# Fitting a nanobody to the helices of an A/B barrel protein

One leucine stands out on this target: it projects from a helix and meets three side chains of the starting nanobody at once. The target is a stress-response A/B barrel domain-containing protein from Microbotryomycetes. Every structure and binding outcome here is computed, not measured.

Target sequence: MSTITHFVAFRYKATTSDAEQHLVGSSFLALQDQCEHPQRGGKYLTVTGGRNNSPEGFAKGFEHAWVVTFASEEDRAYYLDHDPAHLKFKELAGQHIEDLFVFDFEQGVF

Starting nanobody: DVQLVESGGGLVQPGGSLRLSCAASESISKYNFMAWYRQGPGEQRELVAVIFDDGDISYADSVKGRFTISRDNAKNMVYLLMSNLRPEDTAVYYCNRYPDDPWGQGTQVTVSS

In silico complex, binder last:
């Protein structure tokens, strides 16, 4: 099994406006279309995500979350370290977030 | 890197209008968003308006209902129509995408009686 799930949640600075949060959130979703594989030239990841709407109150102040899916560790490594769209996004997000949570897994592997 | 040139600023009375233009050196049709920012005297640069490639738009609360962002992909232009201007809108206005992209010189808007 080579599919990798990459979960990310952001907690925003108190000074981050609603418009800035929306910009970050929508820009994360756009990575699905903006990130291109270095050899194949096509899209290599999927992104889903949104604003926390859980009624249980366990979000610990995290306001947005996304799930990214990669077909392989090689694709994840490229995304994390080299993909220019992702690197640009990290600079944008870094201006607005106070904290982040990242957790990766393979389905059913414990 | 894309080069962005802002224009259309000037001196205007309160309640007046201006249209700012942003000319891009390359096609903007593939950009996921374009944005206007402003920096007032002694202030940090702030997001004013953003337009996404799907047509979604967000504004800072201080300008909602008064400012309109638009884009013309065929001309590689982004616009900011500013109406009912107030003294607190006085700033240098910049267009850009990501904050680590190069910034242009901006265009000065001064609202004064």
């Amino acid at each position: 099994m080579s599919t990798i799930t990459h979960f990310v949640a952001f907690r925003y600075k108190a000074t981050t406006s609603d418009a800035e949060q929306h910009l970050v959130g929508s820009s994360f979703l756009a990575l699905q279309d903006q990130c291109e594989h270095p050899q194949r030239g096509g899209k290599y990841l999927t992104v889903t995500g949104g604003r926390n709407n859980s009624p249980e109150g366990f979000a610990k102040g995290f306001e947005h979350a996304w799930v990214v899916t990669f077909a392989s560790e090689e694709d994840r490594a490229y995304y994390l370290d080299h993909d220019p769209a992702h690197l640009k996004f990290k600079e944008l997000a870094g201006q607005h977030i106070e904290d982040l949570f990242v957790f990766d897994f393979e389905q059913g592997v414990f | 890197d894309v080069q962005l040139v802002e224009s259309g600023g000037g001196l205007v009375q309160p309640g007046g209008s201006l249209r700012l233009s942003c000319a891009a050196s390359e096609s903007i049709s593939k950009y996921n968003f374009m944005a206007w920012y402003r920096q007032g005297p002694g202030e940090q640069r702030e997001l004013v308006a953003v337009i996404f490639d799907d047509g979604d738009i967000s504004y800072a609360d201080s300008v909602k209902g008064r400012f309109t962002i638009s884009r013309d992909n065929a001309k590689n232009m982004v616009y900011l129509l500013m109406s009912n201007l107030r003294p607190e809108d006085t700033a240098v206005y910049y267009c850009n995408r990501y904050p680590d992209d190069p910034w242009g010189q901006g265009t000065q808007v001064t609202v004064s009686s």

Numbering runs sequentially along each chain, not by an antibody scheme. Each variant is built on the incumbent, the leading design at that point, and compared with it.

## CDR3 and its neighbours

The binder's Tyr98, in CDR3, rests against target Lys88 and Leu92. Is Tyr98Phe predicted to enhance affinity, reduce it or leave it alone? Reduce it, so the starting design stays. No reliable pose emerges, leaving the role of the lost hydroxyl unclear.

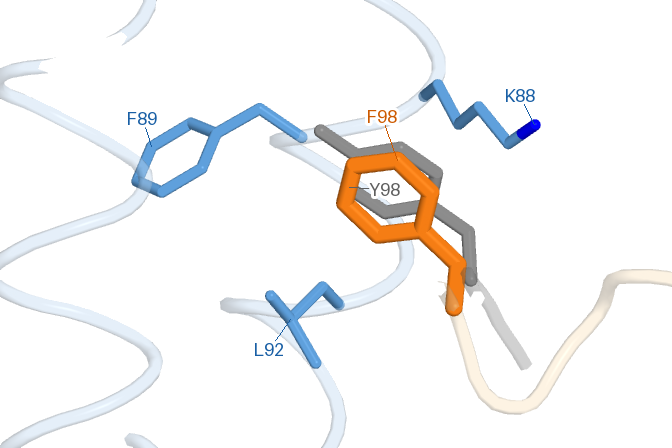
Tyr98Phe near target Lys88, Phe89 and Leu92, with the old side chain gray, the new one orange and target residues blue. These views use one predicted model apiece and draw its polar contacts as dashes; the text counts only contacts that most of the models share.

Binder Ser58 in CDR2 touches target Ala19, Tyr98 meets Lys88 and Leu92, and Asp100 forms a salt bridge with Lys88 and touches Glu91. Is Ser58Asp/Tyr98Phe/Asp100Pro a weaker or stronger partner? Stronger, the prediction suggests, and all three edits carry forward.

Phe98 settles among target Ser27, Ala30, Leu31, Phe89 and Leu92, a largely nonpolar pocket. Pro100 lies against Lys88 and hydrogen-bonds to it through the backbone. Asp58 hydrogen-bonds to target His22, while binder Asp56 loses its bond there. Since Tyr98Phe alone fares worse, its value probably depends on one or both companions.

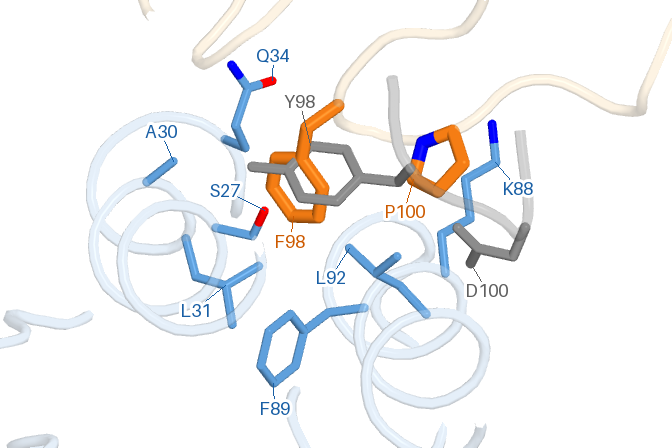
Tyr98Phe and Asp100Pro near target Ala30, Leu31, Lys88, Phe89 and Leu92, with the old binder laid onto the new pose.

## CDR1 and CDR2 around the target's Leu23

Binder Phe33 in CDR1 touches Leu23, and Phe52 in CDR2 covers target His22, Leu23 and Ser26. Is predicted binding gained or reduced with Phe33Leu/Phe52Asn? Greatly reduced, and the pair is dropped. The complex has no dependable pose. Removing two rings plausibly strips too much cover from this helix, though neither edit can be blamed separately.

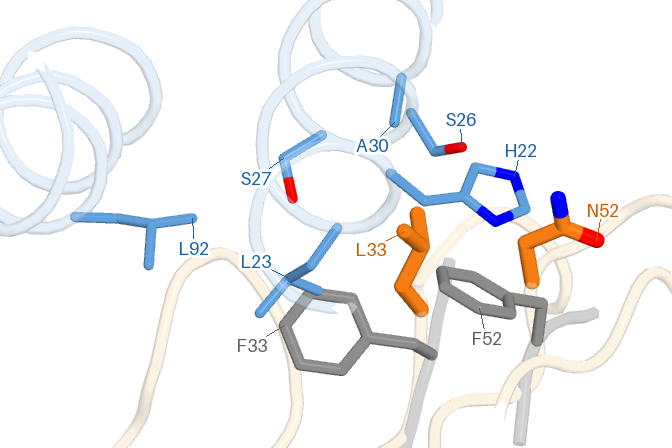
Phe33Leu/Phe52Asn beside target His22, Leu23 and Ser26.

With Phe52 still against His22, Leu23 and Ser26, is Phe52Tyr modelled as tighter or looser than the incumbent? Far tighter, and it becomes the incumbent. The ring keeps all three contacts and gains a hydrogen bond to the backbone of Leu23. The added hydroxyl probably anchors a ring that already fits.

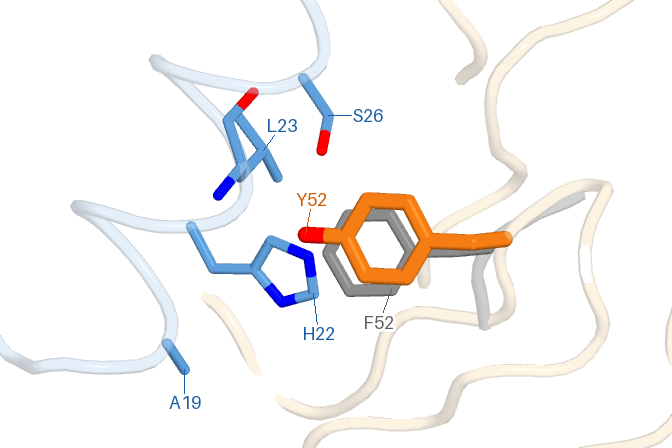
Phe52Tyr beside target His22, Leu23 and Ser26.

In CDR2, Asp56 only grazes target His22, and Tyr59 only grazes Ala19. Is Asp56Gly/Tyr59Phe enhancing, reducing or neutral for predicted affinity? About neutral, so it is not adopted. Gly56 makes no lasting contact and Phe59 stays marginal, suggesting that both sit at the rim.

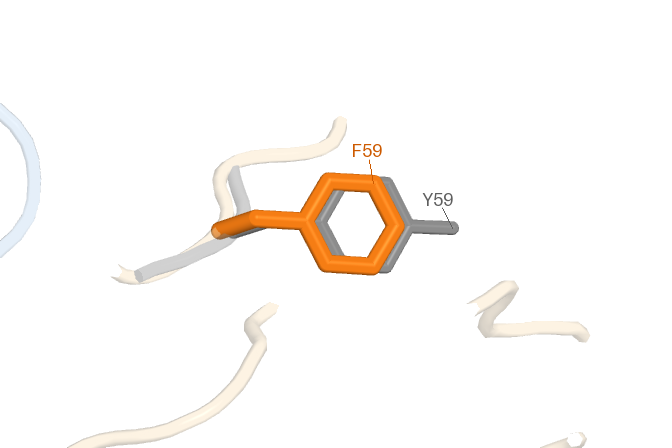
Tyr59Phe, with no target residue close enough to be drawn.

In CDR1, Asn32 touches target Ser26 and Ala30, and Phe33 touches Leu23. Does Asn32Leu/Phe33His make a weaker or stronger partner? Weaker, by prediction, and it is set aside. Leu32 keeps only Ala30, while His33 touches Leu23, Ser26 and Ser27 and hydrogen-bonds to Ser27. These contacts do not readily explain the loss.

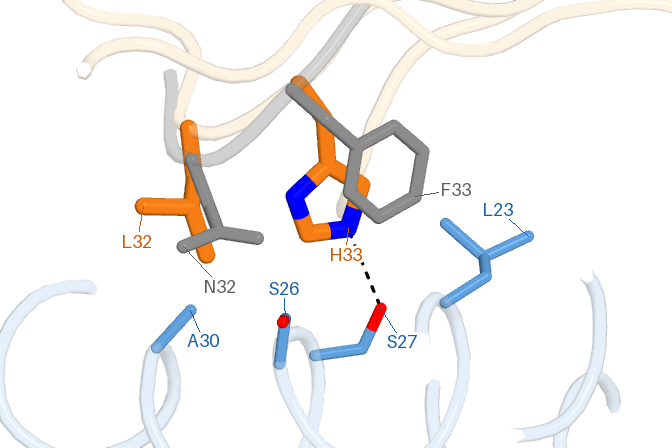
Asn32Leu/Phe33His beside target Leu23, Ser26, Ser27 and Ala30.

Binder Tyr52 covers His22, Leu23 and Ser26 and bonds to the Leu23 backbone. Does Tyr52Ile gain or lose computed binding? It loses heavily, and tyrosine stays. Ile52 retains His22 and Ser26 but gives up Leu23 and the hydrogen bond. CDR1 contacts shift too, with Phe33 leaving Leu23. A short, branched side chain apparently cannot match the ring's reach.

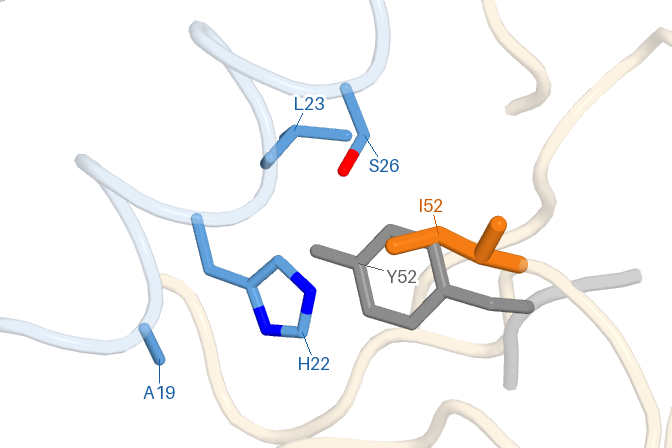
Tyr52Ile beside target His22, Leu23 and Ser26.

## The pocket and the adjoining helix face

Binder Phe98 occupies the pocket and reaches target Gln34, while Pro99 touches Gln34, Ala85 and Lys88. Is Phe98Trp/Pro99Ser expected to be tighter or looser? Much looser, so it is discarded. Trp98 lies out by Lys88, Glu91 and Leu92. Ser99 hydrogen-bonds to Gln34 and the Ala85 backbone, but Pro100 loses its bond to Lys88. The larger ring may not fit, or the loop may need proline's stiffness.

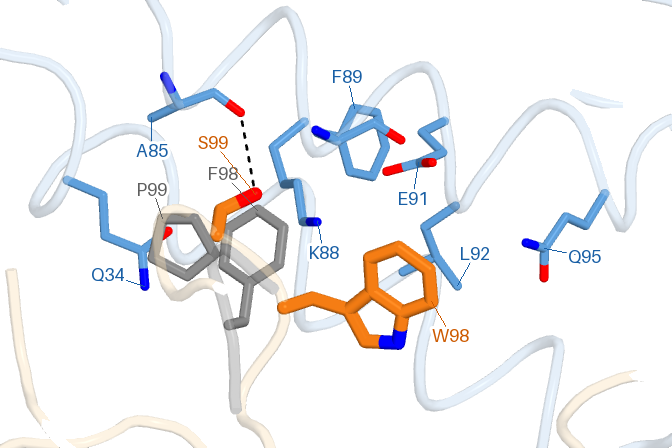
Phe98Trp/Pro99Ser near target Gln34, Ala85, Lys88, Glu91 and Leu92.

Binder Asn32 still touches Ser26 and Ala30, and Phe33 touches Leu23. How does Asn32Val/Phe33Tyr affect predicted affinity? It enhances it, and both edits join the incumbent. Val32 touches Ala30, and Tyr33 keeps Leu23 while hydrogen-bonding to Ser27. Binder Val50 now meets Leu23, to which Tyr52 keeps only its backbone bond.

His33 also bonds to Ser27, in a variant that fares worse, so that bond is no guarantee. The larger ring, the compact valine or both may make the difference.

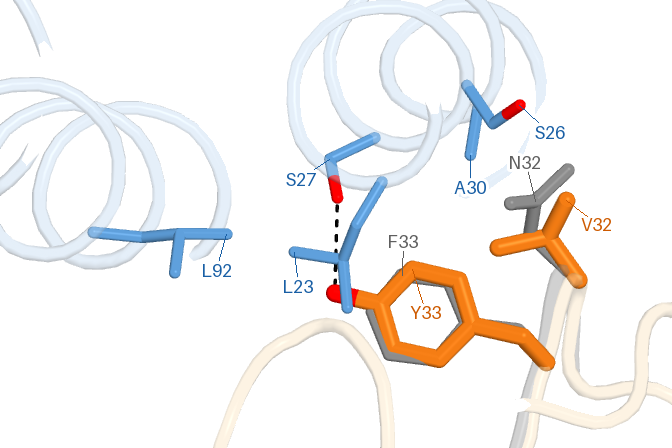
Asn32Val/Phe33Tyr beside target Leu23, Ser27 and Ala30.

Binder Phe98 contacts Ser27, Ala30, Leu31, Phe89 and Leu92. Is Phe98Ile a weaker or stronger partner? Far weaker in the model, and phenylalanine stays. Ile98 touches only Leu23, and the hydrogen bonds from Tyr33 to Ser27 and Pro100 to Lys88 disappear. Being nonpolar seems insufficient without the ring's length and flat shape.

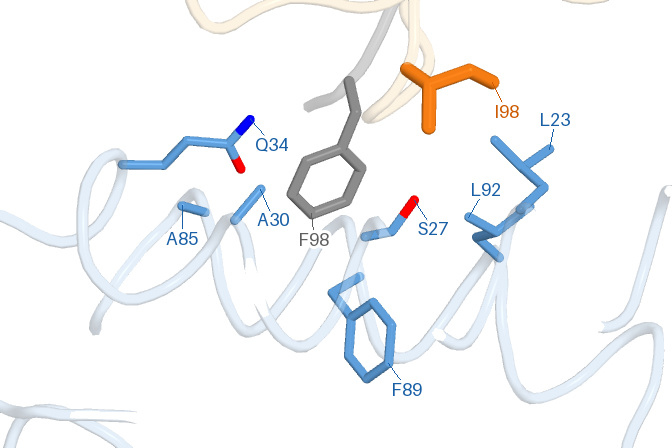
Phe98Ile near target Leu23, Ser27, Ala30, Phe89 and Leu92.

Binder Val50 touches Leu23, Asp56 skims His22, and Phe98 fills the pocket. Is predicted binding gained or reduced with Val50Ala/Asp56Asn/Phe98Leu? Sharply reduced, and none is kept. Ala50 loses steady contact, and Asn56 remains peripheral. Leu98 reaches Ser27, Ala30 and Gln34 but misses Leu31, Phe89 and Leu92. Shrinking two nonpolar side chains is the likely cost, though their shares are unknown.

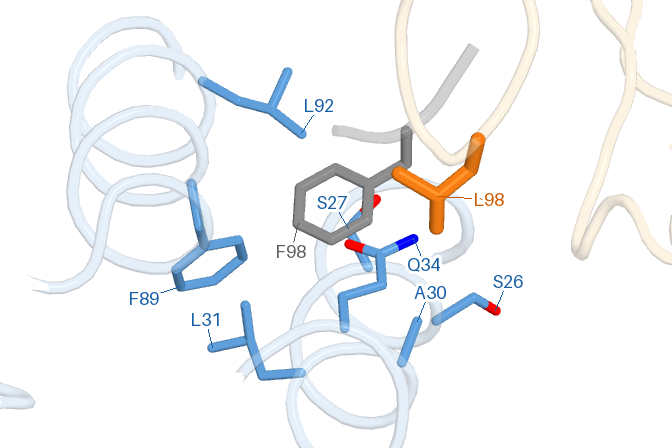
Phe98Leu near target Ser27, Ala30, Leu31, Gln34, Phe89 and Leu92.

Phe98 sits in the pocket, whereas binder Asp101 now has no stable target contact. Is Phe98Tyr/Asp101Asn modelled as tighter or looser than the incumbent? Far looser, and it is left behind. Tyr98 hydrogen-bonds to the Ser27 backbone and touches Ser27 and Ala30, but loses Leu31, Phe89 and Leu92. Both CDR3 prolines lose contacts with Lys88. Asn101 stays clear of the target, so the hydroxyl is the likelier cause, perhaps keeping the ring from seating.

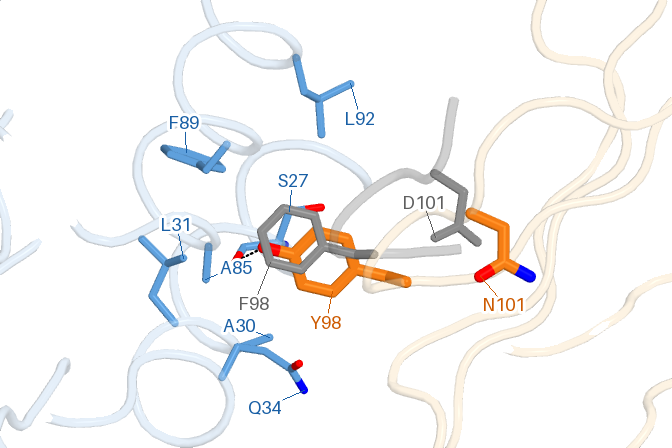
Phe98Tyr/Asp101Asn near target Ser27, Ala30, Leu31, Phe89 and Leu92.

## CDR2 and the surrounding contacts

Binder Tyr52 lies against His22 and Ser26 and bonds to the Leu23 backbone. Does Tyr52Leu enhance, reduce or preserve computed affinity? It reduces it greatly, and the incumbent stands. No trustworthy pose is found. Like isoleucine, leucine lacks both ring and hydroxyl, which plausibly accounts for the drop.

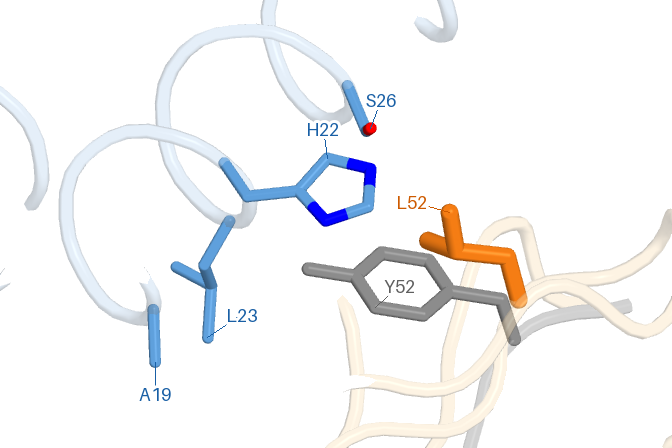
Tyr52Leu beside target His22, Leu23 and Ser26.

Binder Val50 rests on target Leu23. Is Val50Met a weaker or stronger partner? Much weaker, the model indicates, so valine remains. Met50 still touches Leu23, and Tyr52 even gains a hydrogen bond to His22. The contacts do not explain this result, although the longer side chain may crowd its neighbours.

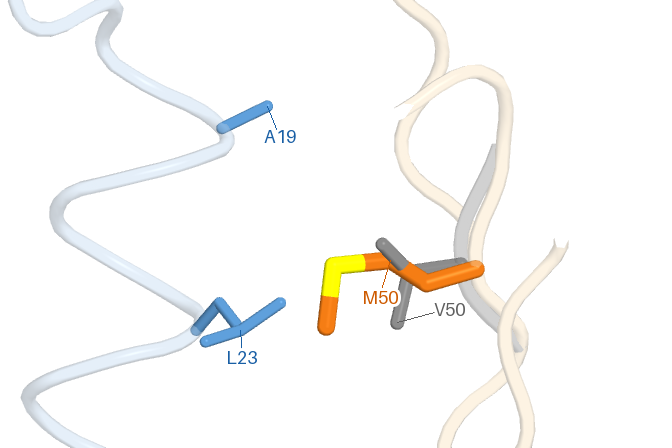
Val50Met beside target Ala19 and Leu23.

Binder Tyr33 touches Leu23 and bonds to Ser27, Tyr52 engages His22, Leu23 and Ser26, and Phe98 fills the pocket. Is predicted binding gained or reduced with Tyr33Trp/Tyr52Asp/Phe98Gly? Severely reduced, and the variant is dropped. It yields no credible pose. Losing the rings at 52 and 98 could suffice, so little is learned about Trp33.

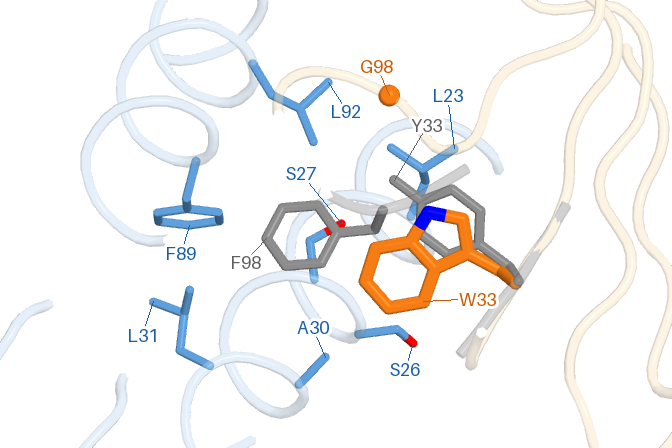
Phe98Gly and Tyr33Trp near target Leu23, Ser27, Ala30, Phe89 and Leu92, with the variant laid onto the earlier design's pose.

Binder Asp56 just brushes target His22. Is Asp56Gln expected to be tighter or looser? Neither: predicted affinity roughly matches the incumbent, which stays. Gln56 is equally peripheral, so the charge here seems to matter little.

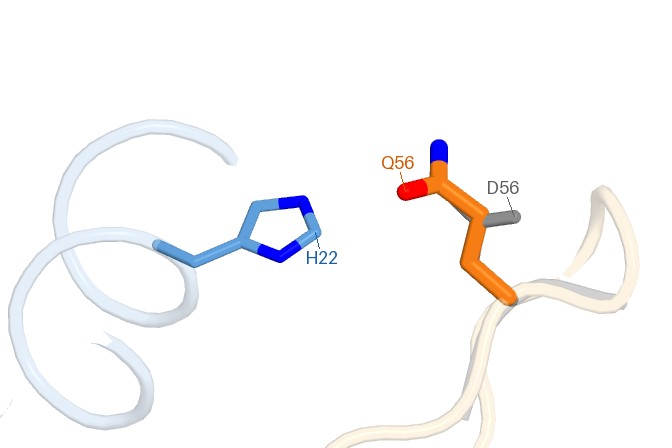
Asp56Gln beside target His22.

## What this target wants

The best design overall carries Asn32Val/Phe33Tyr/Phe52Tyr/Ser58Asp/Tyr98Phe/Asp100Pro. It has a confidently modelled interface and is predicted to bind far better than the start.

Final nanobody: DVQLVESGGGLVQPGGSLRLSCAASESISKYVYMAWYRQGPGEQRELVAVIYDDGDIDYADSVKGRFTISRDNAKNMVYLLMSNLRPEDTAVYYCNRFPPDPWGQGTQVTVSS

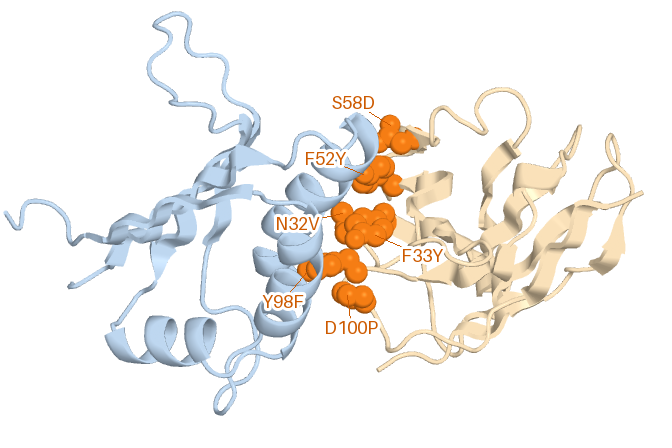
The whole final complex, with the target pale blue, the binder pale orange and side chains that differ from the start as orange spheres.

The predictions favor two aromatic anchors on the binder. Position 52 prefers tyrosine, with its ring against target His22 and Ser26 and a hydrogen bond to the Leu23 backbone. Position 98 prefers phenylalanine in the pocket lined by Ala30, Leu31, Phe89 and Leu92, in the company of Asp58 and Pro100.

Around these anchors, the favored design surrounds target Leu23 with Tyr33, framework Leu47 and a compact Val50. Val32 meets Ala30, Asp58 bonds to His22, and Pro99 and Pro100 lie against Lys88, which also forms a salt bridge with binder Asp1. Several of these residues arrive in groups or are never varied, so their individual worth is uncertain. Position 56 appears tolerant.

The predictions argue against aliphatic replacements for either anchor and against methionine at 50. Larger or more polar rings at 98 also look unfavorable once the pocket is filled, though they are tried only alongside other edits. Above all, they disfavor trading nonpolar packing in that pocket for a new hydrogen bond.